Biochemist: The target is a BlaI/MecI/CopY family transcriptional regulator from Bacteroidales: MKKLTPREEELMQIFWERGPLFVKDIVAGMPDPKPHTNTISTFVRILEEKGFLSHNSFGKSHQYYPIISSDDYQCYTIKGIINKFFNNSFTQMVSTLFKKEDISEEELRELLQKVEEAHKNKE

The starting antibody Fv, numbered sequentially along each chain, is: VH: QVQLVESGGGLVKPGGSLRLSCAASGFTFSTYQMTWIRQAPGQGLEWVSYISTGGGTIYYADSVKGRFTISRDNAKNSLFLQMNSLRVEDTAVYYCARDQFPQPFNVWGQGTTVTVSS VL: DIQMTQSPSSLSASVGDRVTITCRASQSIEFYLNWYQQKPGKAPKLLIYAASSLHSGVPSRFSGSGSGTDFTLTISSLQPEDFATYYCQQDYDDNVFTFGQGTRLEIK

A model of the two together, with the target as the first chain:
């Protein structure tokens, strides 16, 4: 999965919230003064080239939609952090945060409960 | 009328703390990313910090990491910068600026002055 | 960190002149380059975003070009109100948004 710049993440958030969009619809939903349509088209094409969007053709117009979910992107980003800074150890990351008091014992219990619920759903 | 008004600047000794505020009006504050940018006397612009619409993404310049904390209260249309362990080199006019993809920093306040001096 | 270097640091020009200010990034920032104008005692104003897109209300004598590492701001026919300092700024890096050191434009 390719890395997104902060601006590309902002645009992907629009697609993840609103689903399929034409560039004109993105621009129309932006506050005044509106950006040039060509500028938004450039960003959208970059996201398609990076594999985050695809499109449906409607004559000369393209309706773009996300092909990587927000959840998948968030998971990929977190895994990247764990790999880079915590030697691929989720436990090392959690232990570090707990030692720094950045997470509480109650938060850890909530996490365990969610994991147990997810186990039930998978059998 | 879109407006940003900074406050909370003043004179403080090295090692001290200040909290800057930025009051927004005339637009839906919660839908915009916000930024602090500073300018030392006679110097250029230096980006300080950035916060996303909901506060989920925050960036800091290396010069302020660990000392400054950006925050926002969308219910009060307010942006904040908590500045701790202040140094003489933090002396500057501090601007808040509205960030809007793809037009970054398209609205600025008039600034508030922070002077760090013994 | 991405460093932004402007050239020249200052220049003097006459009304009606064509003025060119350059900005170089220490690595490719694609087209994530913005230009600002600041007059003495005032807050900066956005001129150009995404390397070449003119912000609303900015006179058409201002234009931007470039991509990758080399960018140019051009004023096609300098006016007296264009006396100011000009800054480039990158918003490519997700950890740091940096400004160039500025170019002071003085009117002869």
């Amino acid at each position: 999965m390719k890395k997104l710049t902060p601006r590309e993440e902002e645009l992907m958030q629009i697609f993840w919230e609103r689903g399929p969009l034409f560039v004109k619809d993105i621009v129309a939903g932006m506050p005044d003064p509106k950006p040039h349509t060509n500028t938004i088209s450039t960003f959208v094409r970059i996201l398609e080239e990076k594999g985050f969007l695809s499109h449906n053709s409607f004559g000369k117009s393209h309706q773009y939609y996300p092909i990587i979910s927000s959840d998948d992107y968030q998971c990929y980003t977190i895994k990247g952090i764990i790999n880079k800074f915590f030697n691929n150890s989720f436990t090392q990351m959690v232990s570090t945060l707990f030692k720094k008091e950045d997470i509480s014992e109650e938060e850890l219990r909530e996490l365990l409960q969610k994991v147990e619920e997810a186990h039930k759903n998978k059998e | 009328q879109v407006q940003l008004v900074e406050s909370g600047g003043g004179l403080v000794k090295p090692g001290g703390s200040l909290r800057l505020s930025c009051a927004a009006s005339g637009f839906t504050f919660s839908t915009y990313q916000m930024t602090w940018i500073r300018q030392a006397p006679g110097q250029g612009l230096e980006w300080v910090s950035y916060i996303s619409t909901g506060g989920g993404t925050i960036y800091y310049a290396d010069s302020v990491k660990g000392r400054f904390t950006i925050s926002r209260d969308n219910a009060k249309n307010s942006l904040f910068l908590q500045m701790n362990s202040l140094r003489v080199e933090d002396t500057a006019v501090y601007y808040c600026a509205r960030d809007q993809f793809p037009q970054p920093f398209n609205v600025w306040g008039q600034g508030t002055t922070v002077t760090v001096s013994s | 960190d991405i460093q932004m270097t402007q050239s020249p640091s200052s220049l003097s020009a006459s009304v009606g002149d064509r003025v060119t200010i350059t900005c170089r990034a220490s690595q490719s920032i694609e087209f994530y380059l913005n230009w600002y104008q600041q007059k003495p005692g005032k807050a900066p104003k956005l001129l150009i975003y995404a390397a070449s897109s003119l912000h609303s209300g900015v006179p058409s004598r201002f234009s931007g070009s470039g991509s990758g590492t080399d960018f140019t701001l051009t004023i096609s026919s300098l006016q007296p109100e264009d006396f100011a300092t000009y800054y480039c700024q990158q918003d490519y890096d997700d950890n740091v948004f940096t400004f160039g050191q500025g170019t002071r434009l003085e009117i002869k």

Structural biologist: Every statement about binding rests on a predicted interface, so structures and outcomes alike are computed, not measured.

Biochemist: The first round changes light-chain D to H at position 93. What happens?

Structural biologist: D93, in CDR-L3, only grazes target P6. By the model, the variant is about as likely to bind, so the parent sequence stays. Histidine grazes P6 too, probably too lightly for the lost charge to matter.

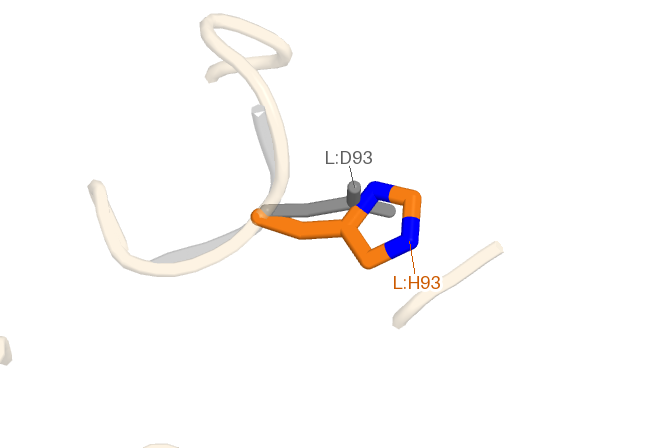
Light-chain D to H at position 93, with the old side chain gray, the new one orange and no target residues, otherwise blue, near enough to draw. Throughout, dashed lines are the polar contacts of just the one model drawn; the text follows the consensus of the predictions, so the two can differ.

Biochemist: What about light-chain S to L at position 53?

Structural biologist: S53, in CDR-L2, hydrogen-bonds to target T39. The model makes this variant less likely to bind. It cannot be placed reliably, so I can only infer that losing the hydroxyl or adding bulk hurts.

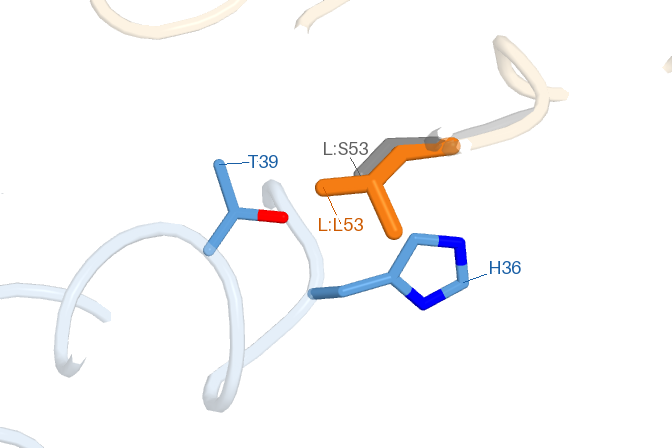
Light-chain S to L at position 53, overlaid on the parent's pose beside target H36 and T39.

Biochemist: And light-chain D to E at position 93?

Structural biologist: That is again the aspartate skimming target P6. Predicted binding is essentially unchanged, and D93 stays. Glutamate keeps the charge and reaches farther, yet makes the same marginal contact.

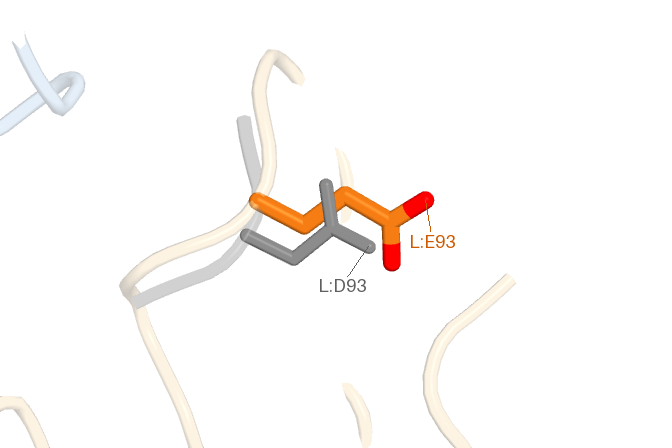
Light-chain D to E at position 93, with no target residue close enough to draw.

Biochemist: How do two light-chain mutations fare together, F to L at position 31 and V to I at position 96?

Structural biologist: F31, in CDR-L1, lies against T42, F43 and I46 on a target helix, while V96, in CDR-L3, has no lasting target contact. The pair is more likely to bind, by the model, and becomes the parent sequence. L31 just brushes T42, I96 still makes no steady contact, and light-chain A50 now meets target F43. The smaller leucine may let the helix settle closer, but neither mutation can be credited alone.

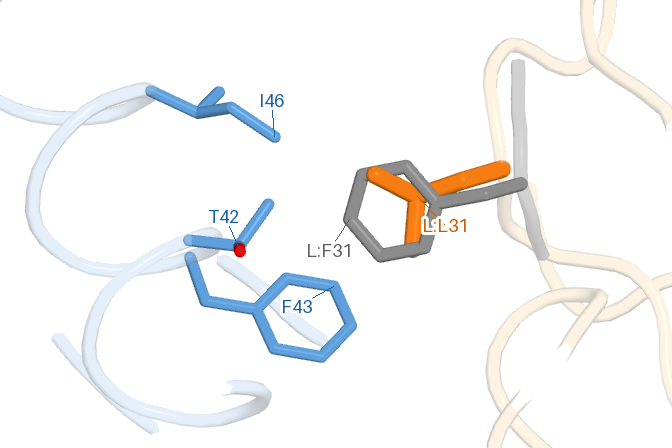
Light-chain F to L at position 31, with target T42, F43 and I46.

Biochemist: What does heavy-chain P to T at position 102 do?

Structural biologist: This CDR-H3 proline nestles against target P35, I40 and F43. Binding becomes less likely in the prediction, with no trustworthy pose. Proline may both shape the loop and suit this nonpolar patch better than a polar threonine.

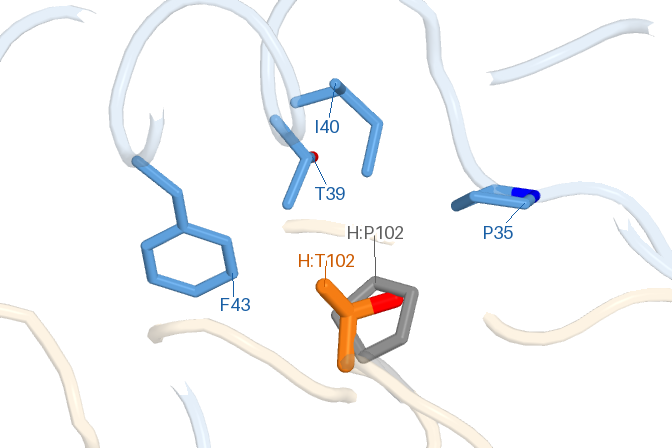
Heavy-chain P to T at position 102, with target P35, T39, I40 and F43.

Biochemist: And heavy-chain Q to T at position 100?

Structural biologist: Q100, in CDR-H3, hydrogen-bonds to the target backbone at P31 and P33. The model sees little difference, so the parent sequence stands. Threonine has no steady contact, light-chain L31 gains target I46, and light-chain Y32 loses its packing on T5. The glutamine's hydrogen bonds appear dispensable.

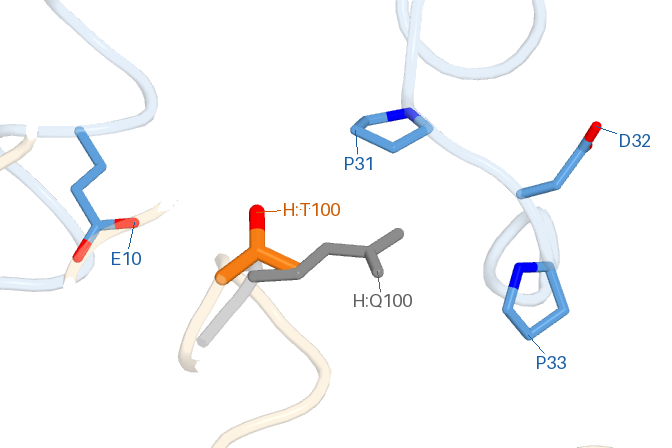
Heavy-chain Q to T at position 100, with target E10, P31, D32 and P33.

Biochemist: What comes of light-chain Y to K at position 92?

Structural biologist: Y92, in CDR-L3, rests on target T5. The modelled chance of binding holds about level, and tyrosine stays. Lysine also rests on T5, perhaps using its hydrocarbon stem in place of the ring. Heavy-chain F101 loses its packing on target M30, as do light-chain Y32 on T5 and D94 on P6, at no evident cost.

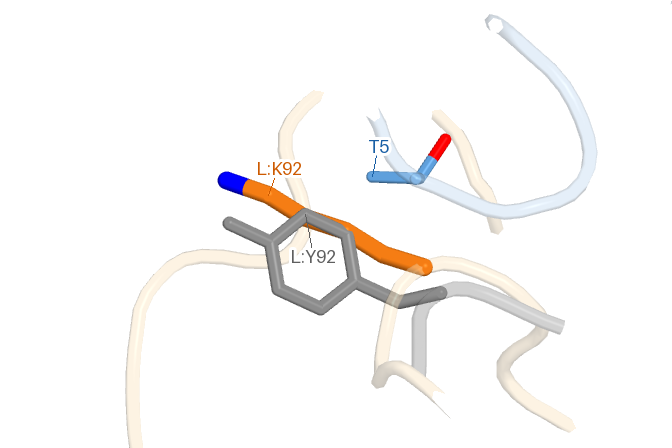
Light-chain Y to K at position 92, with target T5.

Biochemist: The next round pairs light-chain Y to F at position 49 with L to I at position 54. What follows?

Structural biologist: Framework Y49 lies against target P35 and T39 and hydrogen-bonds to the H36 backbone. L54, in CDR-L2, bonds to H36 through its own backbone. The model finds the variant far less likely to bind and gives no dependable pose. Phenylalanine lacks the hydroxyl, and beta-branched isoleucine could distort the loop, so either or both may be responsible.

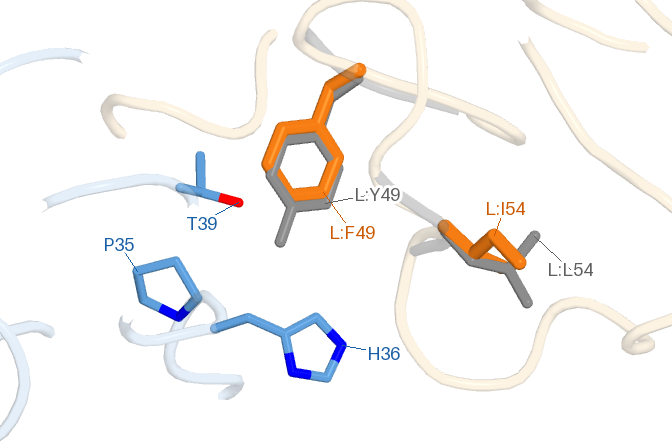
Light-chain Y to F at position 49 and L to I at position 54, with target P35, H36 and T39.

Biochemist: What about heavy-chain P to Y at position 102?

Structural biologist: This replaces the proline against target P35, I40 and F43. By the model, binding is far less likely, a steeper fall than with threonine. The pose is uncertain, but tyrosine plausibly crowds the patch as well as removing proline's backbone restraint.

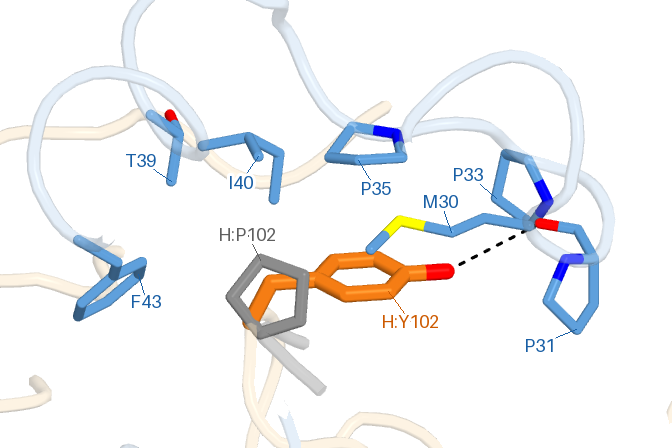
Heavy-chain P to Y at position 102, with target residues including M30, P35, I40 and F43.

Biochemist: And its neighbor, heavy-chain F to L at position 101?

Structural biologist: F101 sits among target R7, E10, L11, M30 and F43, bridging two helices. The leucine variant is predicted to be less likely to bind. It touches the same residues, and light-chain F97 even gains target P6, so the contacts don't explain the drop. An aromatic ring may simply fill the space better.

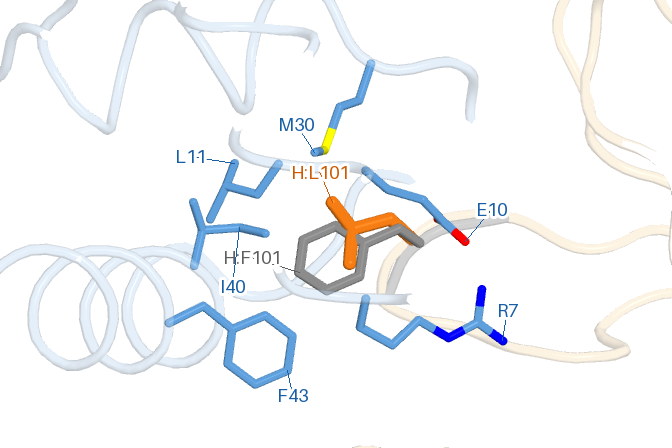
Heavy-chain F to L at position 101, with target R7, E10, L11, M30, I40 and F43.

Biochemist: What happens with heavy-chain Y to N at position 32 plus Q to Y at position 103?

Structural biologist: Y32, in CDR-H1, touches target P31 and hydrogen-bonds to the D32 backbone. Q103, in CDR-H3, bonds to the target's P33 backbone and touches P35. The pair is about as likely to bind in the model and isn't kept. N32 loses steady contact, while Y103 preserves the glutamine's interactions. Heavy-chain F101 gains target I14 and I40, perhaps offsetting lost hydrogen bonds from heavy-chain Q100 to P31 and from light-chain Y49 and L54 to H36. Light-chain D94 also comes near the like-charged target E9.

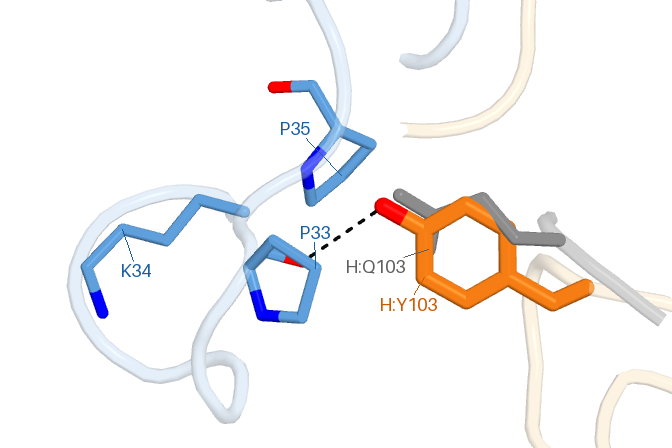
Heavy-chain Q to Y at position 103, with target P33, K34 and P35.

Biochemist: And heavy-chain R to N at position 98 with light-chain Y to T at position 92?

Structural biologist: R98, in CDR-H3, skims target D32 and P33, and Y92 leans on target T5. Together the mutations make predicted binding less likely. N98 has no stable contact, and T92 only grazes T5 and P6. Heavy-chain Q100 loses its bond to target P31, and light-chain D94 comes off P6. Both shorter side chains could loosen the fit, but their effects can't be separated.

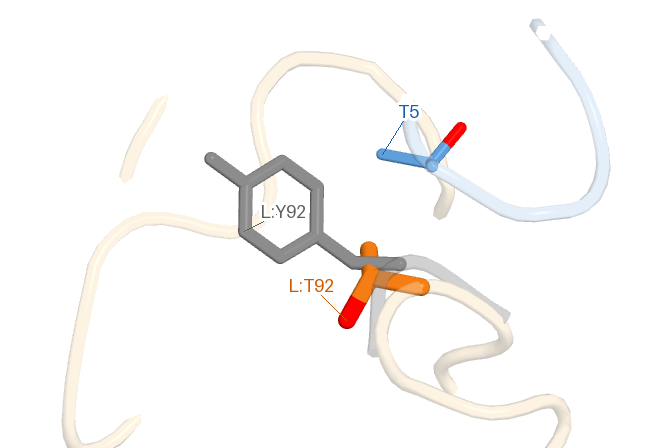
Light-chain Y to T at position 92, with target T5.

Biochemist: How does light-chain S to Y at position 53 fare?

Structural biologist: This is the serine bonded to target T39. Tyrosine leaves the design less likely to bind, by the model. The ring lies against target N38 and T39 without that hydrogen bond. Light-chain L54 also loses its bond to H36, and heavy-chain Q103 its contact with P35. Taken with leucine, this suggests the site prefers something small and polar.

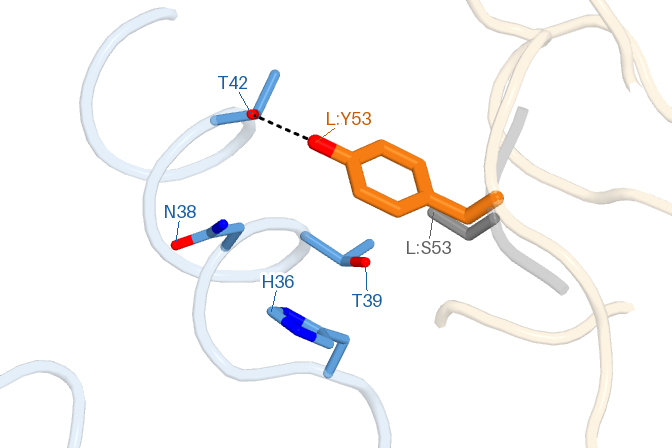
Light-chain S to Y at position 53, with target H36, N38, T39 and T42.

Biochemist: What about light-chain L to W at position 31?

Structural biologist: L31 makes only glancing contact with target T42. The model rates tryptophan less likely to bind, although it reaches target I46. The original phenylalanine reached I46 too, so a large ring here may gain local contact at the expense of the overall fit.

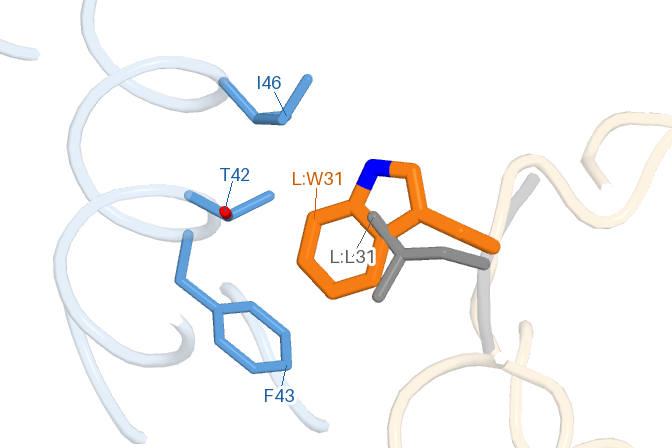
Light-chain L to W at position 31, with target T42, F43 and I46.

Biochemist: And light-chain D to F at position 94?

Structural biologist: D94, in CDR-L3, sits against target P6. This variant is predicted to be more likely to bind and becomes the parent sequence. Phenylalanine covers both P6 and R7, though heavy-chain F101 loses its packing on target E10. The ring probably suits the proline and the arginine's hydrocarbon stem, and shedding a negative charge near this glutamate-rich helix may help.

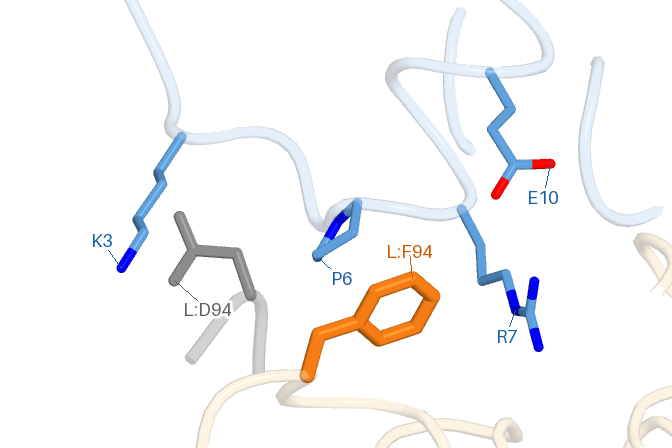
Light-chain D to F at position 94, with target K3, P6, R7 and E10.

Biochemist: What does heavy-chain Q to R at position 100 do?

Structural biologist: In this parent sequence, Q100 hydrogen-bonds to the backbone of target P31. Binding is more likely by the model, and the mutation is kept. Arginine lies against P31 instead. Heavy-chain F101 gains packing on target E10 and I40, plus a backbone hydrogen bond to E10. Heavy-chain Y32 comes off P31, and light-chain E30 loses a salt bridge with target K50. Arginine may seat the loop better, and its charge may suit nearby target E10 and D32, though it forms no salt bridge.

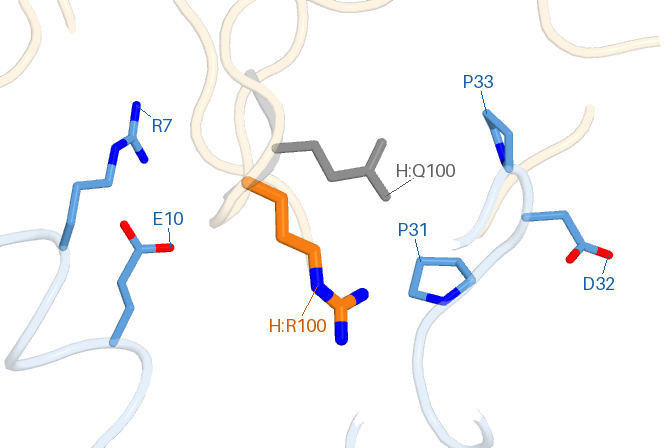
Heavy-chain Q to R at position 100, with target R7, E10, P31, D32 and P33.

Biochemist: Which design comes out best overall?

Structural biologist: The one carrying light-chain L31, F94 and I96 with heavy-chain R100. By the model it is far more likely to bind than the start, and its interface is confidently predicted. Its sequence is: VH: QVQLVESGGGLVKPGGSLRLSCAASGFTFSTYQMTWIRQAPGQGLEWVSYISTGGGTIYYADSVKGRFTISRDNAKNSLFLQMNSLRVEDTAVYYCARDRFPQPFNVWGQGTTVTVSS VL: DIQMTQSPSSLSASVGDRVTITCRASQSIELYLNWYQQKPGKAPKLLIYAASSLHSGVPSRFSGSGSGTDFTLTISSLQPEDFATYYCQQDYDFNIFTFGQGTRLEIK

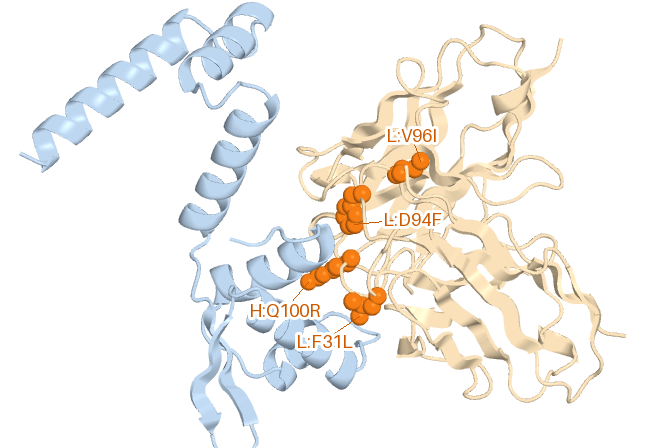
The final complex, with the target pale blue, the binder pale orange and the changed side chains as orange spheres.

Biochemist: So what does this target want from a binder?

Structural biologist: The predictions favor a nonpolar CDR-H3 tip, with aromatic heavy-chain F101 and compact P102 filling the patch around target L11, M30, P35, I40 and F43. Polar contacts flank it, though no round tests them: heavy-chain D99 and light-chain D91 form salt bridges with target R7, heavy-chain Q33 bonds to E10, and light-chain Y32 to T5 and E8.

They also favor a hydrophobic ring at light-chain 94, arginine at heavy-chain 100 and probably a medium-sized side chain at light-chain 31. Near target H36 and T39, they prefer small, polar light-chain S53 and the Y49 and L54 pair left intact, whereas light-chain 93 tolerates change. They argue against bulk at light-chain 53, tryptophan at light-chain 31, shrinking heavy-chain F101 and replacing P102.